Interviewer: The target is a CBS domain containing protein from Haliscomenobacter: MKTIKQLMSSLVVVANAQSTFDNLMQLMTQYNISAIPITHEGAKQAIIGIVTELDLRNWKDTNLTAMSLMSTRLCYINGDDSAANAANLMLKNRIHHLLVKDKKHDTLIGILSSVDLLKLVASQSFTAQPILFFV

The starting minibinder is: SLQKELEKLVEELEEEPEKDQKLDDPDDLALLLVIIYHIIEEAKKDGDKKATKKYEKKFKKTAKKLIKAKKKVAKEN

In silico complex, binder last:
């Protein structure tokens, strides 16, 4: 029985709003991540947006900055919440990443992706075993 | 019931996907698989064999779509 904390990426790489398409792509490749929260000043300020790998794939304009690429619709979930609630929230809002907060401290502790949830399901079902080769 | 709520969500997503967010996207298909998995688990818990069989078939079909979608994205790299 795995919580969101156990499924999420606890490595949170942030970037400032002036980061370029290429900078964001390099960060995603370097850290093997699919989403980067955006702050005004980089690492130490409130999150103002999020850029995903899909955003970079869809726009393909290397001159755009995080300010132009990012979504300002931020969705949070508590780390002790269930995988089903996380999936429901992602589908309702048509998003594929959630910012994970610690219930007690209201601090950002990770990022949960649709792939993270799928890996859990694939590990628990023989019919889903082939999916593990593609995630 | 949770099972019924999840079934309604799956039906809504399969009937009319938005033009720019079709269910051909691997991330949407992944989320759909997660939801279908939970429907199956709730149906098994409730002894609902009809729903269990229905959604196990749907899971397999959707998983095939996800694998196809992932292969398409890899080729377009």
């Amino acid at each position: 029985m795995k919580t969101i904390k156990q499924l999420m990426s606890s490595l949170v790489v942030v970037a400032n709003a002036q980061s370029t398409f290429d900078n964001l792509m390099q960060l995603m490749t370097q850290y093997n991540i699919s989403a980067i929260p955006i702050t005004h000043e980089g690492a130490k300020q409130a999150i103002i947006g999020i850029v995903t790998e899909l955003d970079l794939r869809n726009w393909k304009d290397t001159n755009l900055t995080a300010m132009s690429l990012m979504s300002t619709r931020l969705c949070y979930i508590n780390g002790d919440d269930s995988a089903a609630n996380a999936a429901n929230l992602m589908l309702k809002n048509r998003i594929h990443h959630l910012l994970v907060k610690d219930k007690k401290h209201d601090t950002l502790i990770g990022i949960l992706s649709s792939v993270d949830l799928l890996k859990l399901v694939a590990s628990q079902s023989f019919t889903a075993q082939p999916i593990l080769f593609f995630v | 019931s949770l099972q019924k709520e999840l079934e309604k969500l799956v039906e809504e997503l399969e009937e009319e996907p938005e033009k720019d967010q079709k269910l051909d996207d691997p991330d949407d298909l992944a989320l759909l698989l997660v939801i279908i998995y939970h429907i199956i688990e709730e149906a098994k818990k409730d002894g609902d064999k009809k729903a269990t069989k229905k959604y196990e078939k749907k899971f397999k079909k959707t998983a095939k779509k996800l694998i196809k979608a992932k292969k398409k994205v890899a080729k377009e790299n």

Designer: Every structure and binding outcome here is computed, not measured.

Interviewer: The first step changes the binder's L to I at position 31, D to T at 25, Y to F at 37 and K to T at 60. Is binding increased, decreased or unchanged?

Designer: About unchanged, in the prediction. Binder I31 keeps leucine's contacts with target A87, M90, L91 and S114 and adds H96, suggesting a similar aliphatic group fits. Binder F37 lacks the hydroxyl that bonded to target Q124. The start remains the parent sequence.

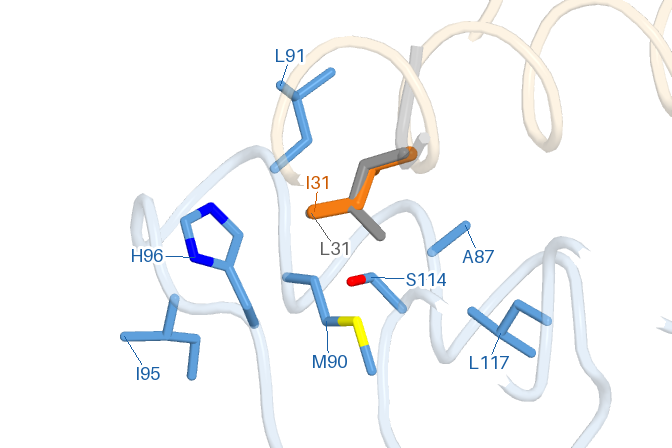
L to I at position 31 near target A87, M90 and L91, with the old side chain gray, the new orange and target residues blue. Only one of the repeated predictions is pictured each time, with dashes for its possible hydrogen bonds; the text goes by what most predictions agree on, which may be fewer bonds.

Interviewer: Rate D to F at position 27 with I to F at 67 for affinity.

Designer: Negative, as modelled. Binder F27 reaches target H97 and V115 but bonds to S114 only through backbone, while binder F67 trades target P130 and F134 for F133. Either could be responsible.

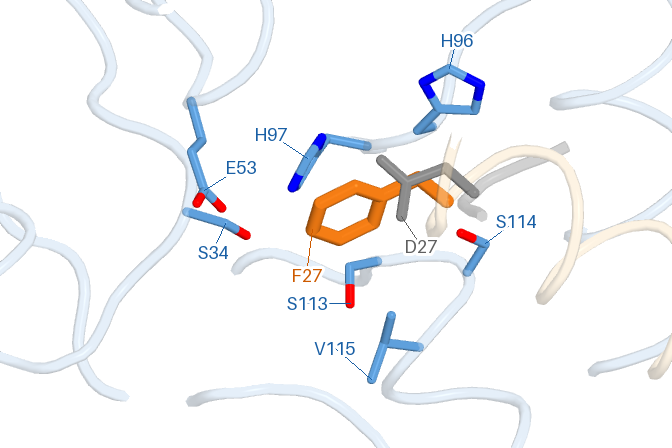
D to F at position 27, with target H96, H97, S114 and V115.

Interviewer: Do Q to W at position 21, H to K at 38, F to L at 59 and K to Y at 71 weaken or strengthen the grip?

Designer: They weaken the predicted grip. The binder shifts, its positions 38 and 71 disengage, and W21 loses glutamine's hydrogen bond to target R94. Binder L59 meets only target I131, where phenylalanine covered V121, T127 and A128.

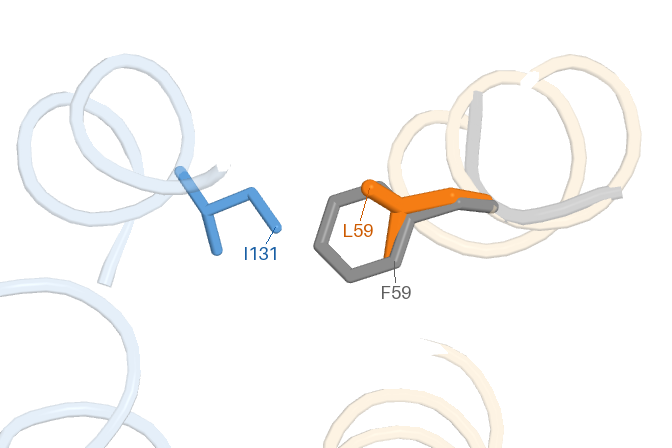
F to L at position 59 beside target I131, with the old binder overlaid on the new pose.

Interviewer: Where do L to E at positions 9 and 66, D to L at 28 and K to A at 60 land against the parent sequence?

Designer: Far below it, with no reliable complex predicted. Charges replace leucines that touched target N88 and I131, and the side chain bonding to target H96 is gone, all plausible costs.

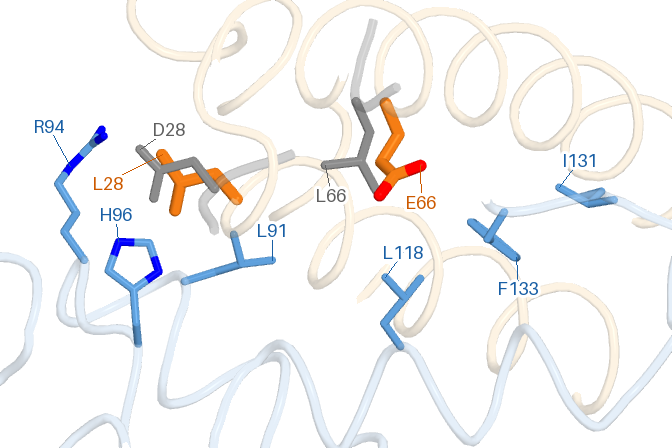
D to L at position 28 and L to E at 66, with target H96 and I131.

Interviewer: Is binding tighter with L to Y at position 9, A to E at 30, L to F at 31 and K to R at 60?

Designer: No, it is predicted to be far weaker, with no convincing placement. Perhaps glutamate suits hydrophobic target L118 poorly, or phenylalanine crowds the site binder L31 filled.

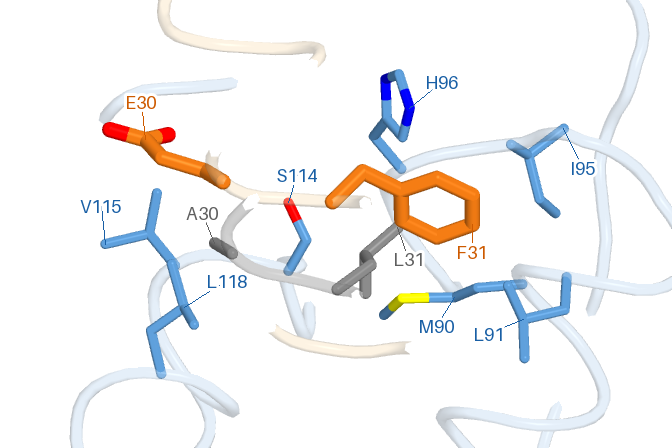
L to F at position 31 and A to E at 30, with target M90, L91 and L118.

Interviewer: Classify the effect of L to R at position 13 with L to G at 33.

Designer: Predicted binding is essentially unchanged, so neither is kept. Binder R13 still lies against target L91, probably using its hydrocarbon stem, and binder L33 only grazed the target.

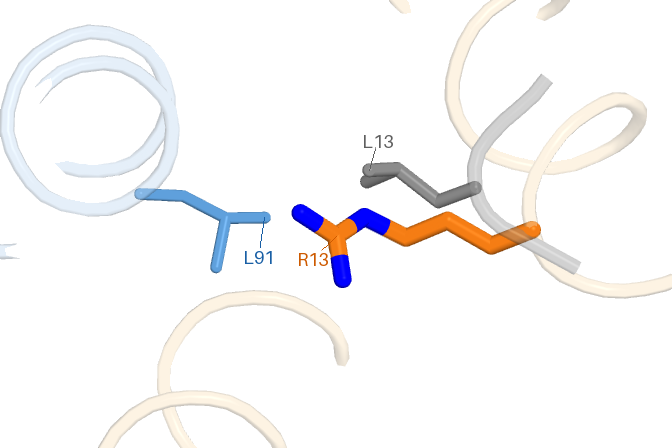
L to R at position 13 beside target L91, with the old binder overlaid on the new pose.

Interviewer: How do you rate L to H at position 31 with I to L at 67?

Designer: Negative for computed affinity. Binder L67 adds target I131, but binder H31 loses target A87. A polar ring may suit that largely hydrophobic site poorly.

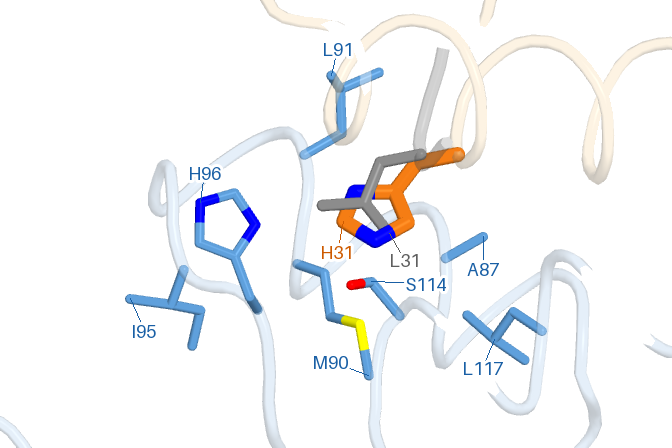
L to H at position 31, with target A87, M90, L91 and S114.

Interviewer: What happens to the grip with L to Y at position 31 and H to W at 38?

Designer: It is predicted to weaken greatly, leaving no dependable arrangement. Both enlarge side chains facing the target helix bearing A84 and A87, so crowding is plausible.

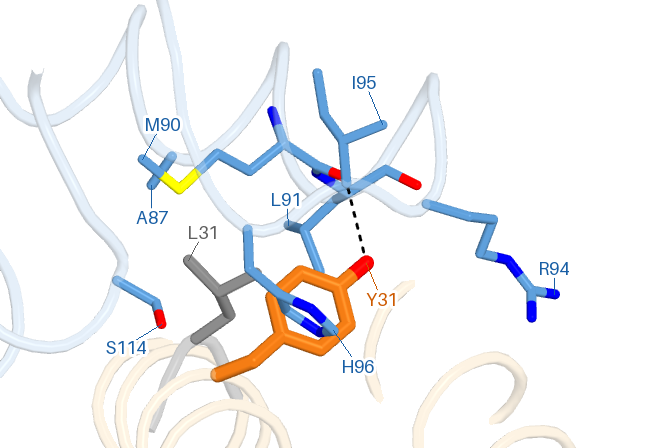
L to Y at position 31, with target A87, M90 and L91.

Interviewer: Where does Y to A at position 37 with L to M at 32 land?

Designer: Above the parent sequence in the predictions, so both carry forward. Binder A37 keeps target V121 but loses Q124, while binder M32, like leucine, only brushes target L91. Binder L6 gains target N88, though the contacts don't clearly explain the improvement.

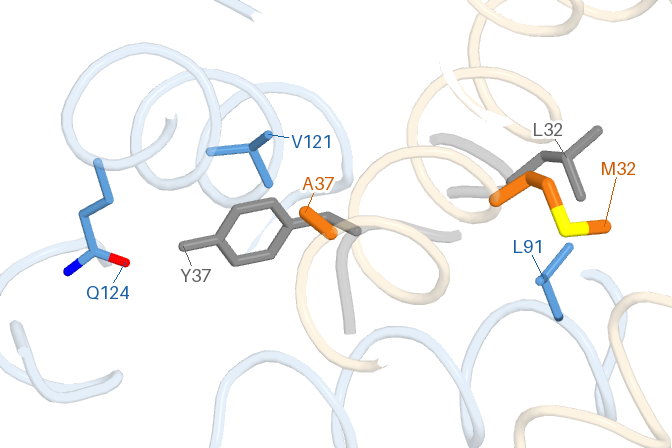
Y to A at position 37 and L to M at 32, with target L91, V121 and Q124.

Interviewer: Do L to M at position 2, Q to Y at 21, D to S at 27 and L to F at 31 tighten binding?

Designer: No, expected binding is far weaker, and no trustworthy pose emerges. Binder positions 2 and 21 were marginal, so suspicion falls on 27 and 31, which both engaged target S114.

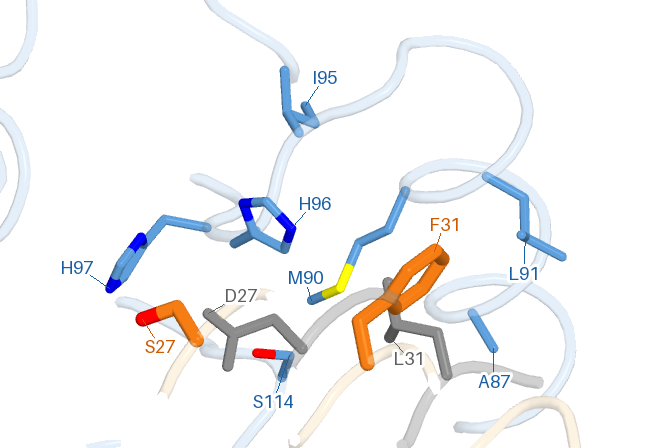
L to F at position 31 and D to S at 27, with target L91, H96 and S114.

Interviewer: Classify E to D at position 18, A to Y at 37, E to Q at 56 and F to Y at 59.

Designer: Modelled binding is decreased. Binder Y37 exchanges target V121 for M1 and Q124, and binder Y59 loses target A128, perhaps because its hydroxyl fits poorly. The other two make no lasting contact.

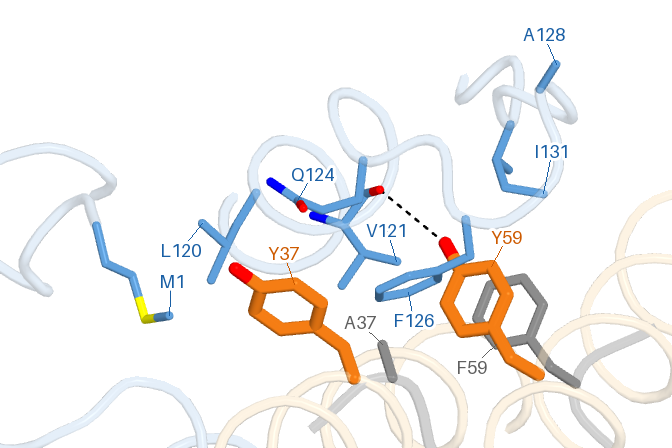
F to Y at position 59 and A to Y at 37, with target M1, V121, Q124 and A128.

Interviewer: Rate K to P at position 22, I to V at 35, A to K at 51 and L to Y at 66.

Designer: Positive for predicted affinity, and all four join the parent sequence. Binder Y66 spans target L118 and I131, where leucine reached only L118, so its ring may cover that hydrophobic patch better. Binder P22 removes a positive charge near target R94. Binder V35 keeps target A87, binder K51 stays clear, and binder L2 gains target A84, N85 and N88. No substitution earns sole credit.

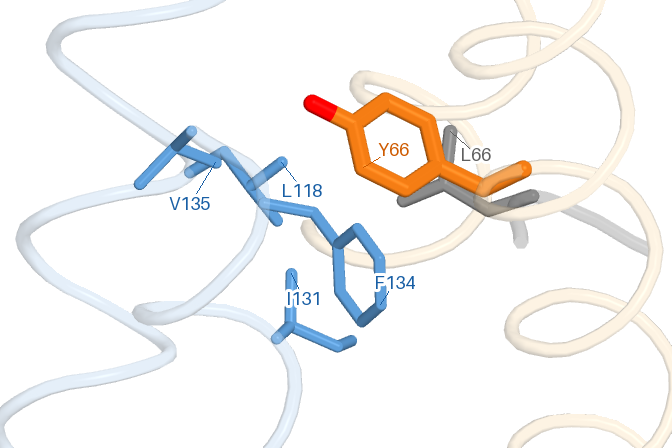
L to Y at position 66, with target L118, I131 and F134.

Interviewer: Do E to K at position 16, V to L at 34, H to E at 38 and F to Y at 59 strengthen or weaken the grip?

Designer: They weaken it, by prediction. Binder L34 loses target A87 and L118, suggesting the smaller valine fits better. Binder Y59 bonds to the backbone of target I131 but leaves T127 and A128.

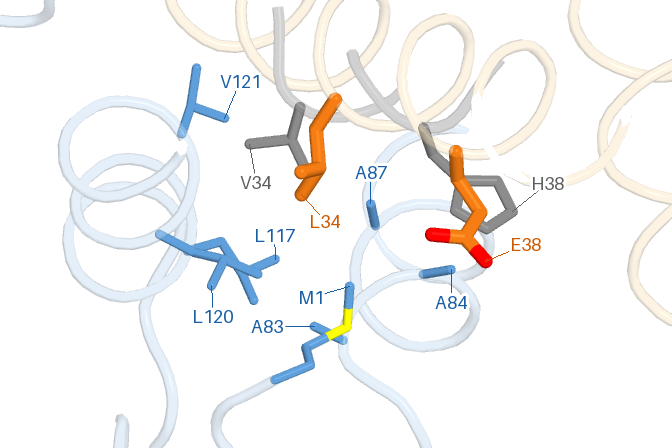
V to L at position 34 and H to E at 38, with target A84, A87, L117 and V121.

Interviewer: Where do L to Y at position 13, P to K at 22, M to L at 32 and E to V at 41 land?

Designer: Below the parent sequence, as computed. Binder positions 13 and 32 both let go of target L91, and binder K22 sits near target R94, where like charges may repel.

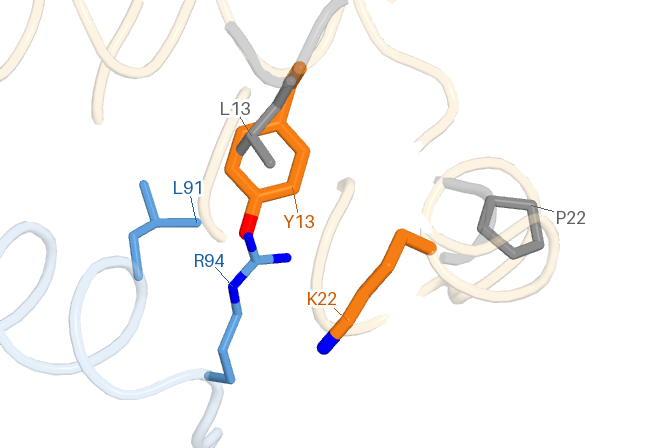
L to Y at position 13 and P to K at 22, with target L91 and R94.

Interviewer: Is binding tighter with L to M at position 2, L to N at 13, A to L at 63 and I to A at 67?

Designer: No, predicted binding is weaker. Binder M2 loses target A84 and N88, and polar binder N13 leaves target L91. Binder L63 gains target I131 as binder Y66 loses it, possibly through competition.

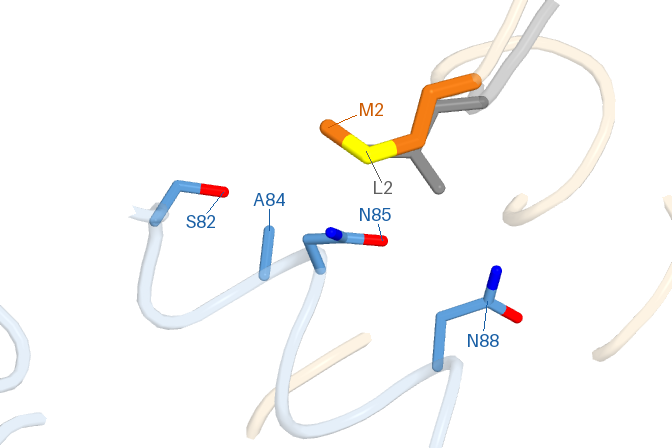
L to M at position 2, with target A84, N85 and N88.

Interviewer: Classify L to H at position 6, L to Y at 13, A to L at 63 and N to E at 77.

Designer: Computed binding is sharply decreased. Binder H6 and Y13 draw back from target N88 and L91, apparently loosening the first helix, and binder E77 puts a like charge near target E53.

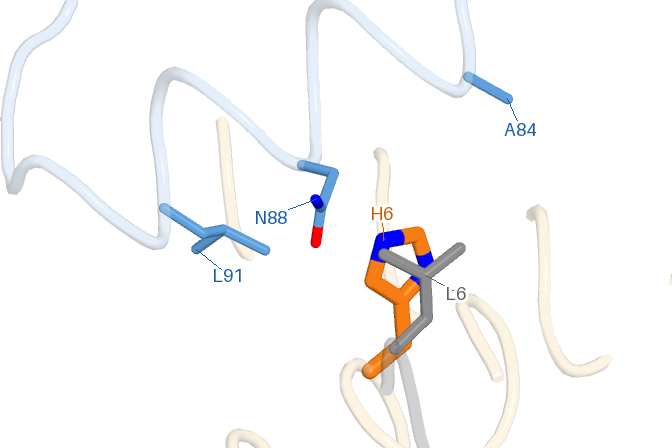
L to H at position 6, with target A84, N88 and L91.

Interviewer: Rate D to Y at position 28, L to Y at both 31 and 33, and H to L at 38.

Designer: Strongly negative for expected affinity, with no credible docking. Binder D28 had a salt bridge to target R94 and a hydrogen bond to H96. Losing that charge while adding three bulky rings probably disrupts the fit.

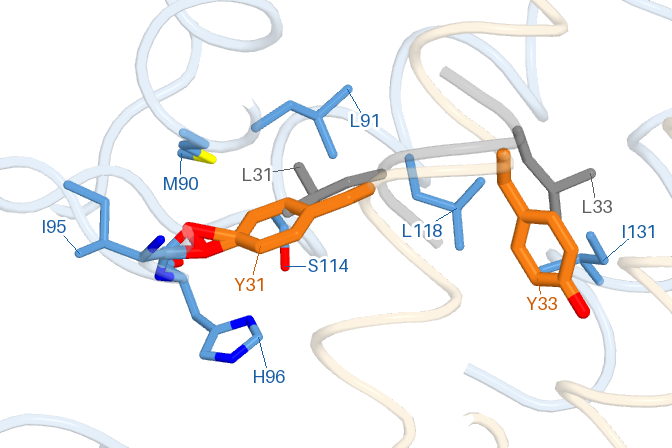
L to Y at positions 31 and 33, with target M90, L91, L118 and I131.

Interviewer: How does the grip respond to L to M at position 31 with H to R at 38?

Designer: It weakens in the model. Binder M31 keeps leucine's partners and adds target L117, and binder R38 still meets target A84, so the contacts leave this unexplained.

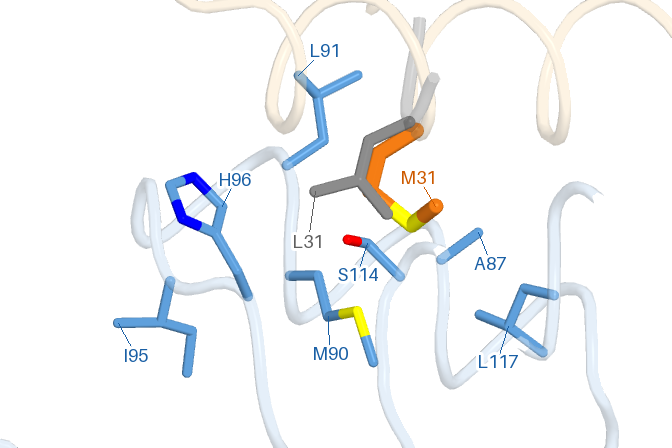
L to M at position 31, with target A87, M90, L91 and L117.

Interviewer: Where do P to M at position 17, D to G at 20, A to Y at 37 and H to A at 38 land?

Designer: Above the parent sequence in predicted binding, and all are kept. Binder Y37 adds target M1 while holding V121, binder A38 only skims target M1 and A84, and binder positions 17 and 20 stay clear. Tyrosine at 37 also appeared in a losing step, so context seems to matter. Perhaps its smaller neighbour makes room.

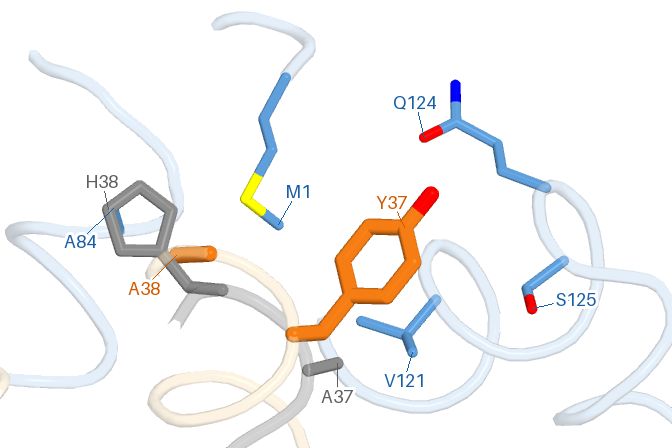
A to Y at position 37 and H to A at 38, with target M1, A84 and V121.

Interviewer: Which design is best overall?

Designer: That one, predicted to bind far better than the start, with a confidently modelled interface: SLQKELEKLVEELEEEMEKGQPLDDPDDLALMLVVIYAIIEEAKKDGDKKKTKKYEKKFKKTAKKYIKAKKKVAKEN

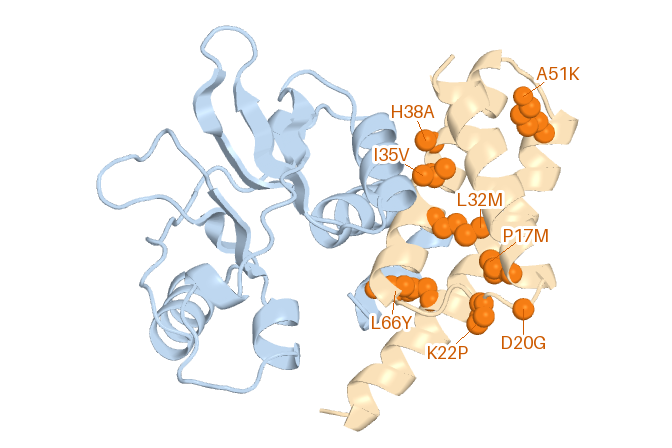
The final complex, with the target pale blue, the binder pale orange and side chains differing from the start as orange spheres.

Interviewer: What does this target want from a binder?

Designer: The predictions favor a compact aliphatic centre: binder L31 against target A87, M90 and L91, with isoleucine tolerated, alongside binder A30, V34 and V35. Beside it they favor aspartates, with binder D27 bonding to target S114 and binder D28 to target R94 and H96.

On one flank, binder leucines 2, 6, 9 and 13 line the target helix from A84 to K92, while binder E5 and E16 pair with target K92 and R94. On the other, the binder's aromatic F59 and Y66 cover target L118, V121 and I131, and binder I67, K70 and K71 meet target F134.

Because the substitutions come in groups, the warnings are inferences. In the binder, the predictions disfavor rings at 31, losing either aspartate, negative charge at 30 or 66, tyrosine at 13 or 59, and large replacements at 38.